# Designing a minibinder against a Stenotrophomonas fimbrial protein

An arginine on one of the target's strands met the starting binder in three ways: a salt bridge, a hydrogen bond and nonpolar packing. The target was a fimbrial-type adhesion domain-containing protein from Stenotrophomonas, and the binder a helical protein of 94 residues.

Target sequence: MFRPLLSLSLLLCAATVHAQDSQAFTMSGEILPGVCKVAFPDVDLGSHQASLFTGSYATAYVDFSGTVSDCDAQVLRVAMTFTGAADSSNASLFQGVPGVGIELVRVVGAVNVPIAPGGRTQYTTAAGVYPYRARFRQSAATVGAGRVTRPITVSLTYN

Starting binder: MKELKRLLEEMLENLEKMSPEERDKQFEKIVIAIDKEIDELDKIDKSLEVQLLMKKILEKVAELGKTTDKEKIREILKKAEKVVERLEEIIKKR

Here is the predicted structure of the unmutated complex.
Amino acid sequence: MFRPLLSLSLLLCAATVHAQDSQAFTMSGEILPGVCKVAFPDVDLGSHQASLFTGSYATAYVDFSGTVSDCDAQVLRVAMTFTGAADSSNASLFQGVPGVGIELVRVVGAVNVPIAPGGRTQYTTAAGVYPYRARFRQSAATVGAGRVTRPITVSLTYN
Amino acid sequence: MKELKRLLEEMLENLEKMSPEERDKQFEKIVIAIDKEIDELDKIDKSLEVQLLMKKILEKVAELGKTTDKEKIREILKKAEKVVERLEEIIKKR
């Protein structure tokens, strides 16, 4: 009759079980600064005859809006910087053709507030629809003709 | 904040004599000044206290653009001036 020493074998198994009872693992993540989503449409200022620009002419405004949405709860204020080339005859206007710049304004209540190239605007509470207007404005006594396609970059800063 | 304070005081002092067009021009100057001077202050002070006061000034300026009632305009201008004075006190101590 064979009777093996099972008790000794079980003790050896118990010792091996405790040899590898810990494991390292990695936790990772990122804490991001508060941000929002921003959207601006392309704006078409229309076609205008150069003969209308007789000295101090400006076209009718085209209305548009910037939309700011999906702001993180920690966002207190949003600043928008409008970057683009300046008109050579009037640095307060964005570049158009010779003698005609692009006037950009922020609509605040009843007033149109000019935004020059590199200009910044400050807003409370980031979410919302922000009204703007743009038009061609004469900047010199004589004007050139041509097609105008000008990028304007809106950069957001959060505080 | 010196230019913003000057413009607020000027509007408050002259409110009864201003035409609607003169008030609109003054308000335009106020918006331009606050946009510029907040940006300048942000470069100097990042504290939460200053950030909340900047937000409060912007809220008062936004309220100012939403009304033509002279008594309400007067109240808003007084409140905005107090916030600007508080900001100036904090900045002087730094």

That arginine, target Arg77, faced binder helices 2 and 3. All structures and binding effects here were predicted by computation, and none was measured. Each variant was built on, and compared with, the best design so far, and its replacements were carried forward only where stated.

## Variant 1

p.Asp24Val with p.Met54Tyr — predicted call: worse. Binder Asp24 had rested against target Val111, which the new valine only grazed. Binder Tyr54 lay against target Arg77, as methionine had. New contacts elsewhere, including a backbone hydrogen bond from binder Gly65 to target Ala110, apparently did not compensate. Either replacement could have been responsible.

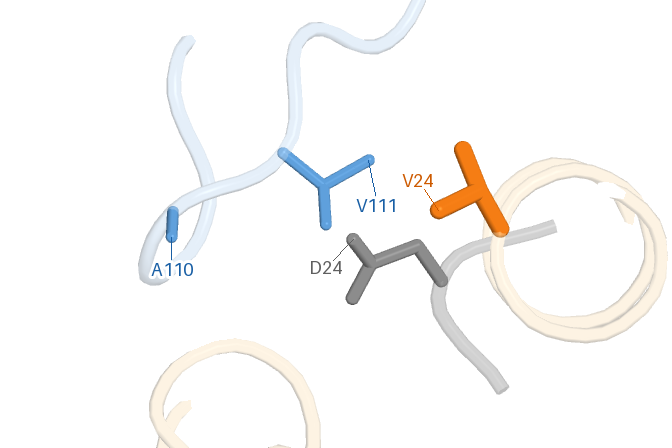
Binder p.Asp24Val near target Ala110 and Val111, with the old side chain gray, the new one orange and target residues blue. Dashes in these pictures mark polar contacts in a single prediction; a bond that most other predictions lack is treated as absent in the text.

## Variant 2

p.Glu28Met with p.Leu58Ser made a much looser binder in the prediction. Binder Glu28 had touched target Pro114, while binder Leu58 spanned target Arg77, Gln122 and Thr124. The variant could not be placed reliably. Serine is small and polar, so losing leucine's packing was a plausible cause, though not an isolated one.

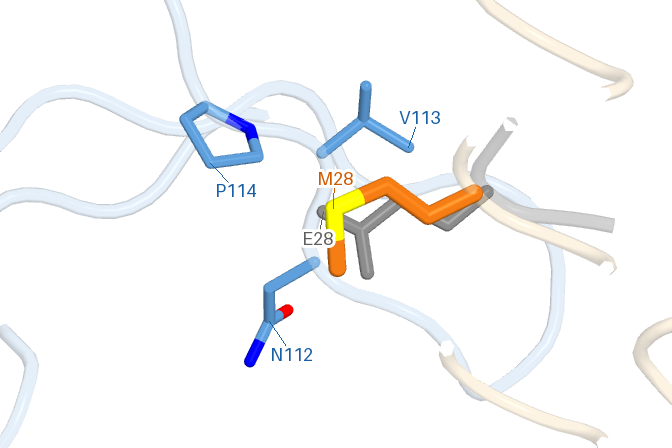
Binder p.Glu28Met beside target Asn112, Val113 and Pro114.

## Variant 3

With p.Lys60Leu and p.Ala62Val, predicted engagement of the target intensified, and both were carried forward. Neither helix 3 position touched the target consistently before or after, so contacts did not explain the gain. The added hydrophobic surface may have altered the binder's own packing.

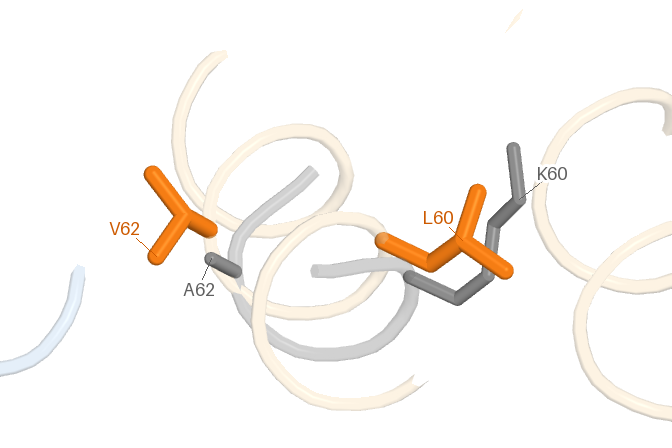
Binder p.Ala62Val and p.Lys60Leu, with no target residue near enough to draw.

## Variant 4

p.Phe27Arg with p.Asp42Pro — computed call: worse. Binder Phe27 had covered target Val108 and Val111, but arginine reached only Val111. At binder position 42, proline gave up the salt bridge to target Arg77. Proline also lacks a backbone amide hydrogen and may have disturbed helix 2.

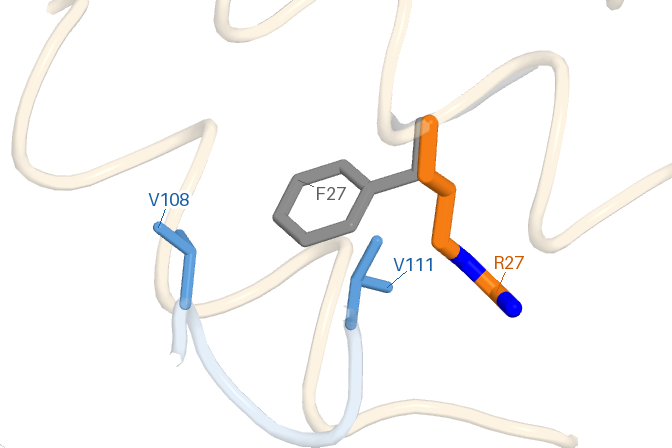
Binder p.Phe27Arg with target Val108 and Val111.

## Variant 5

p.Phe27Asp with p.Asp35Ile was expected to loosen binding greatly. Binder Asp35 had formed a salt bridge with target Arg106, sat against target Thr121 and Gln122, and hydrogen-bonded to the latter's backbone. Isoleucine merely brushed target Arg106 and Val108. Binder Asp27, a charge where a ring had covered two target valines, scarcely reached Val111. The binder also shifted, plausibly from losing two anchors together.

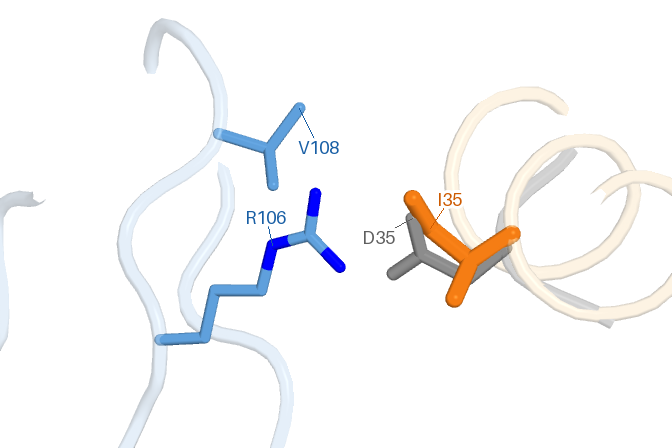
Binder p.Asp35Ile near target Arg106 and Val108, with the old binder superimposed on the new pose.

## Variant 6

Modelled engagement waned sharply with p.Glu28Asp and p.Asp42Leu, leaving no dependable pose. Binder Glu28 had only skimmed target residues Val111 to Pro114, whereas binder Asp42 had paired with target Arg77. Removing that charge pair seemed the likelier cause.

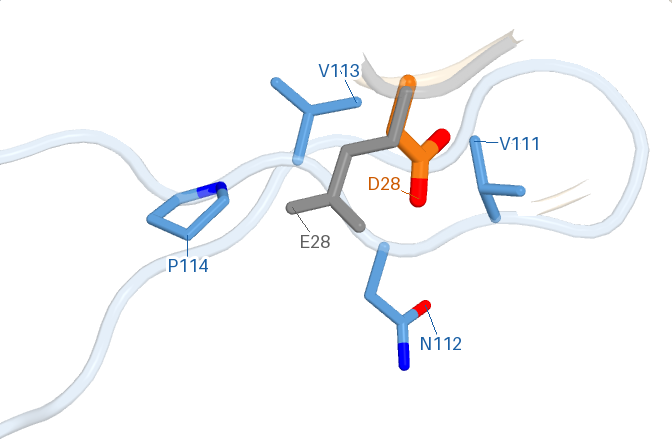
Binder p.Glu28Asp near target Val111 to Pro114, with the variant superimposed on the earlier pose.

## Variant 7

p.Phe27Tyr with p.Gln51Met — predicted call: far worse. Binder Tyr27 still covered target Val108 and Val111. Binder Met51 settled against target Leu76 and Asn159 but lacked glutamine's hydrogen bond to target Arg77. That bond was the more visible loss, although a cost from tyrosine's hydroxyl could not be excluded.

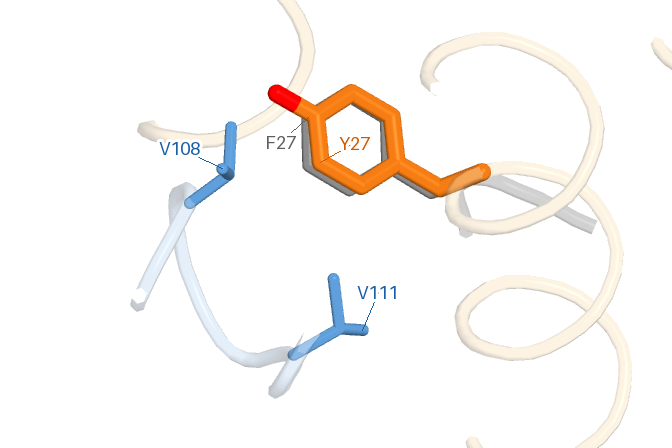
Binder p.Phe27Tyr with target Val108 and Val111.

## Variant 8

p.Asp35Glu with p.Ile90Leu likely made the binder looser, as modelled. Binder Glu35 kept aspartate's interactions with target Arg106, Thr121 and Gln122, and binder position 90, in helix 4, had no lasting target contact either way. The contacts left the result unexplained; glutamate's extra length or altered internal packing might have contributed.

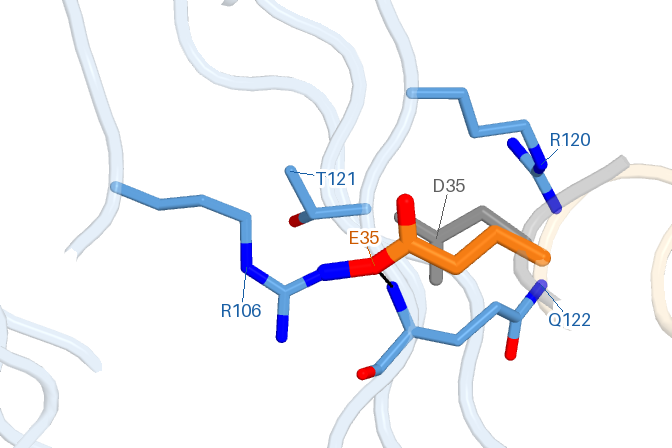
Binder p.Asp35Glu among target Arg106, Arg120, Thr121 and Gln122.

## Variant 9

Computed engagement fell steeply with p.Leu58Asp and p.Ile90Leu, and no trustworthy pose emerged. Binder Leu58 had nestled among target Arg77, Gln122 and Tyr123. Burying a short carboxylate there was probably costly, even beside an arginine. The milder decline of variant 8, which shared p.Ile90Leu, also pointed toward position 58.

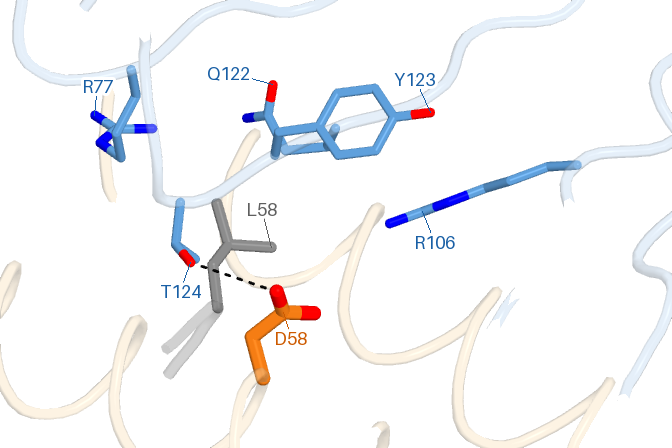
Binder p.Leu58Asp with target Arg77, Arg106, Gln122, Tyr123 and Thr124.

## Variant 10

p.Gln51Asn with p.Met54Leu — predicted call: better, and both were kept. The shorter amide of binder Asn51 preserved the hydrogen bond to target Arg77 and added packing against target Leu76 and Asn159. Binder Leu54 leaned on target Arg77 like methionine, but with less flexibility to lose. Either change could have helped.

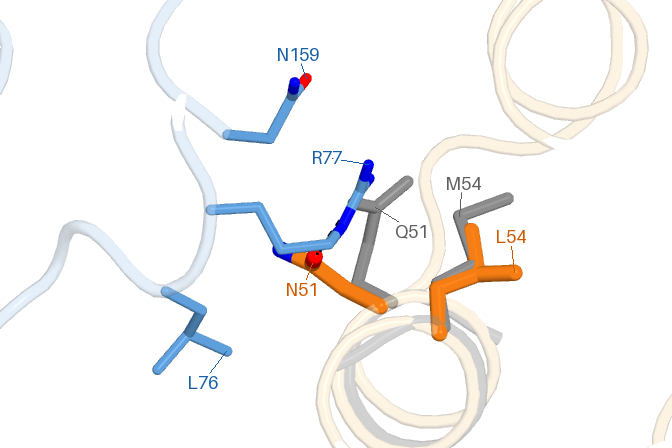
Binder p.Gln51Asn and p.Met54Leu with target Leu76, Arg77 and Asn159.

## Variant 11

p.Asp42Ser with p.Lys72Arg was predicted to give a looser binder. Binder Ser42 offered target Arg77 a neutral hydrogen bond in place of a salt bridge. Binder position 72, in helix 4, made no persistent target contact with either side chain, so the missing negative charge was the simpler explanation.

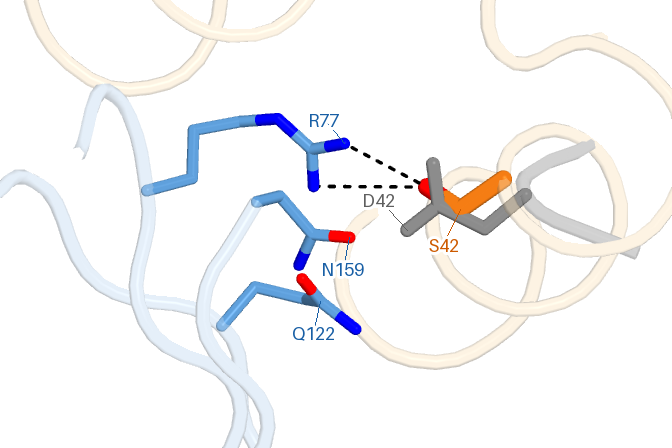
Binder p.Asp42Ser near target Arg77, Gln122 and Asn159.

## Variant 12

Modelled engagement intensified with p.Glu28Ile and p.Ile38Ala, and both joined the best design so far. Where binder Glu28 had made only glancing contact, isoleucine packed against target Val111 and Val113, plausibly a better match for that greasy surface. Binder Ala38 still touched target Gln122 despite its smaller size.

Elsewhere, binder Asp42 and Gly65 gained hydrogen bonds to target Asn159 and Ala110, respectively, and binder Lys66 met target Gly109, while binder Ile32 left target Val113. Neither replacement could be credited alone.

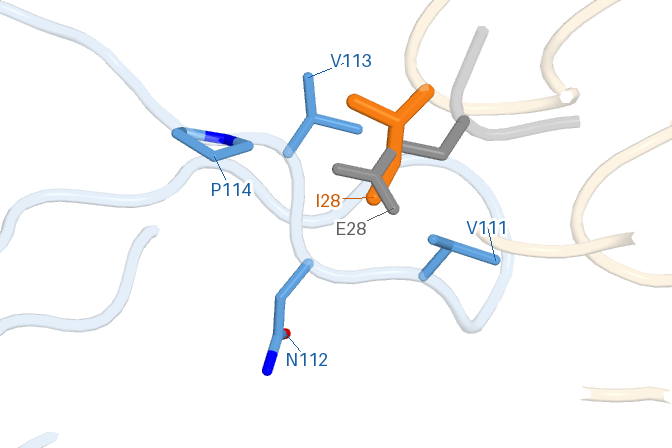
Binder p.Glu28Ile beside target Val111, Asn112, Val113 and Pro114.

## Variant 13

p.Asp42Tyr with p.Leu54Asp — computed call: far worse. Binder Tyr42 lost both the salt bridge to target Arg77 and the hydrogen bond to target Asn159. Binder Asp54 traded packing for its own salt bridge to that arginine, yet binder Leu58 lost contact with target Arg77 and Tyr123. Relocating the charge apparently could not replace the original arrangement.

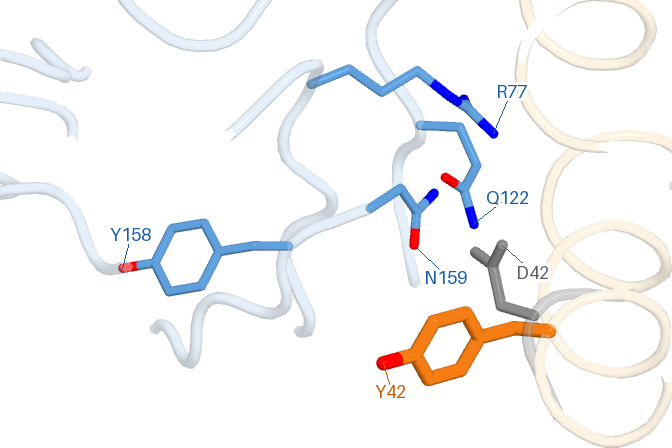
Binder p.Asp42Tyr with target Arg77, Gln122, Tyr158 and Asn159.

## Variant 14

p.Glu59Gln with p.Val61Leu left predicted binding about the same, neither clearly tighter nor looser, and the pair was not kept. Binder positions 59 and 61 only grazed target Thr124 and Val108, respectively, before and after. Such marginal contacts probably gave these modest changes little influence.

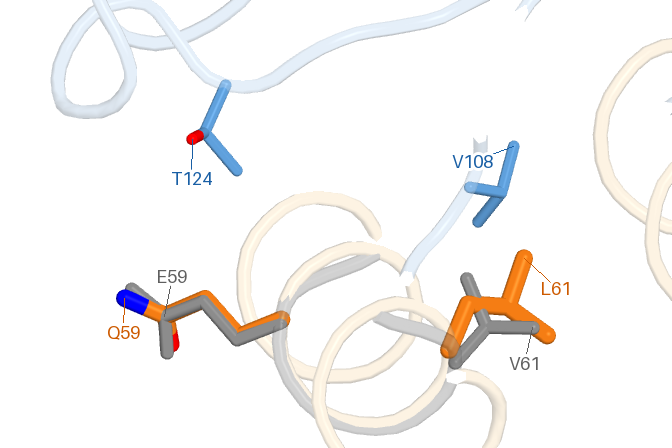
Binder p.Glu59Gln and p.Val61Leu near target Val108 and Thr124.

## Variant 15

Predicted engagement waned greatly with p.Leu54Ile and p.Leu58Pro. Binder Ile54 stayed against target Arg77. Binder Leu58 had spanned target Arg77, Gln122, Tyr123 and Thr124, but proline retained only Thr124. Binder Leu52 also parted from target Leu76, consistent with proline distorting helix 3.

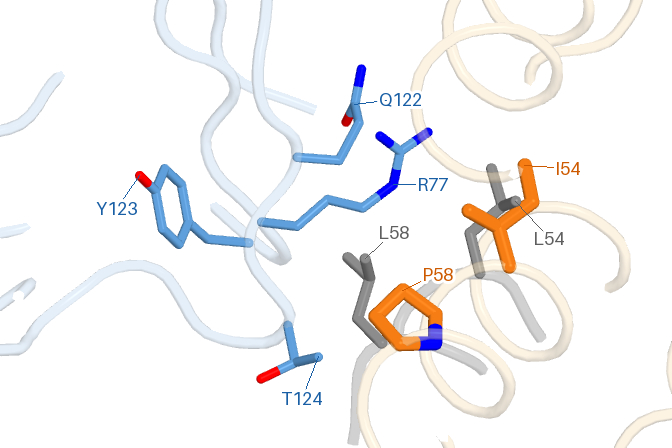
Binder p.Leu58Pro and p.Leu54Ile with target Arg77, Gln122, Tyr123 and Thr124.

## Variant 16

p.Asp42Leu with p.Leu58Phe — modelled call: far worse. Binder Leu42 touched target Arg77 but could not supply the salt bridge, or the hydrogen bond to target Asn159. Of leucine's former partners, binder Phe58 kept only target Tyr123, suggesting that shape mattered there as well as hydrophobicity.

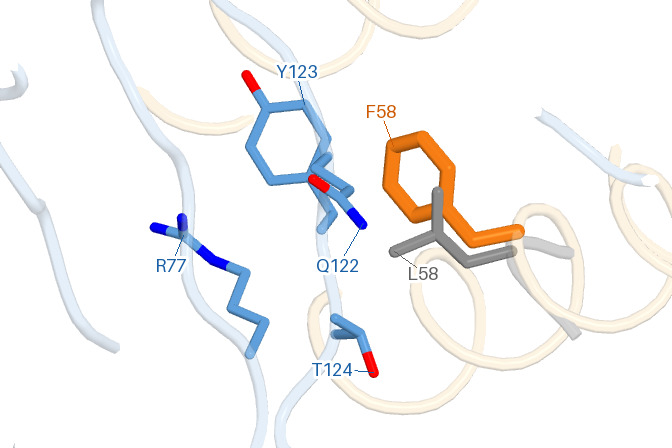
Binder p.Leu58Phe among target Arg77, Gln122, Tyr123 and Thr124.

## Variant 17

p.Asn51Val with p.Gly65Met was expected to make a far looser binder. Binder Asn51 had hydrogen-bonded to target Arg77 and the backbone of target Asn159; valine simply rested on the arginine. Binder Met65 touched target Val111 but lost glycine's backbone hydrogen bond to target Ala110, perhaps because its bulk held the loop away. Both replacements thus exchanged hydrogen bonds for nonpolar contact.

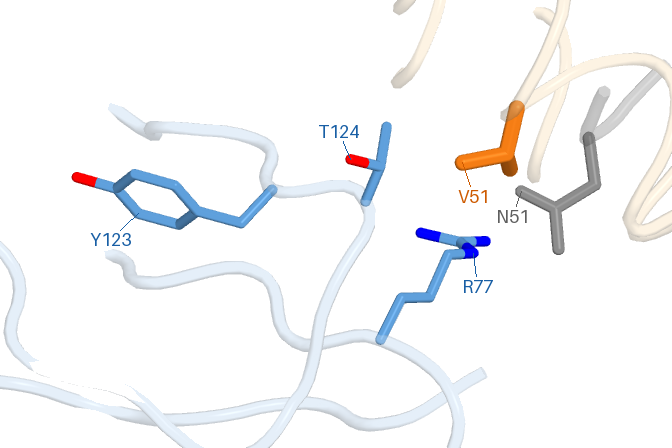
Binder p.Asn51Val with target Arg77, Tyr123 and Thr124, the old binder superimposed on the new pose.

## The resulting design

Variant 12 was the overall best, predicted to be far better than the start, with a confidently modelled interface. It carried p.Glu28Ile, p.Ile38Ala, p.Gln51Asn, p.Met54Leu, p.Lys60Leu and p.Ala62Val.

Final binder: MKELKRLLEEMLENLEKMSPEERDKQFIKIVIAIDKEADELDKIDKSLEVNLLLKKILELVVELGKTTDKEKIREILKKAEKVVERLEEIIKKR

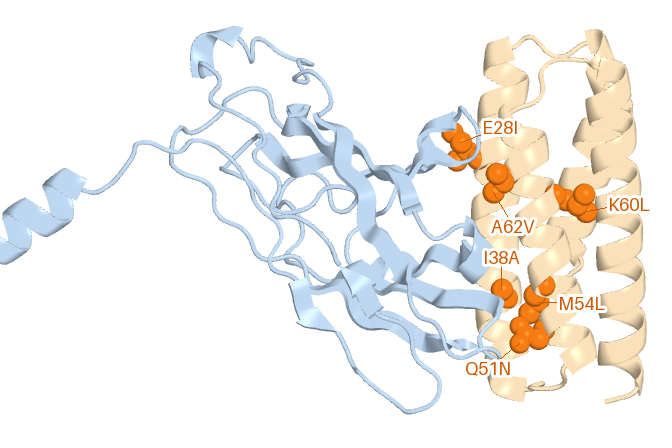
The final complex, with the target pale blue, the binder pale orange and side chains that differ from the start as orange spheres.

## What this target wants

Because replacements came in pairs, preferences at single positions remained inferences. Around target Arg77, the predictions favored a mixed set of binder side chains: a carboxylate at Asp42, a hydrogen-bonding amide at Asn51, and aliphatic packing from Leu54 and Leu58.

Over target Val108, Val111 and Val113, they favored nonpolar cover from binder Phe27, Ile28 and Val31, with binder Gly65 close to the neighboring loop. Binder Asp35 and Asp39 supplied charge partners for target Arg106 and Arg120, although binder positions 31 and 39 were never varied.

The predictions disfavored variants that removed the binder's charge at 42 or amide at 51, replaced Phe27, Asp35 or Leu58, or put proline in an interface helix. At the interface, they favored adding hydrophobic contact where it met the target's valines and left the salt bridges and hydrogen bonds intact.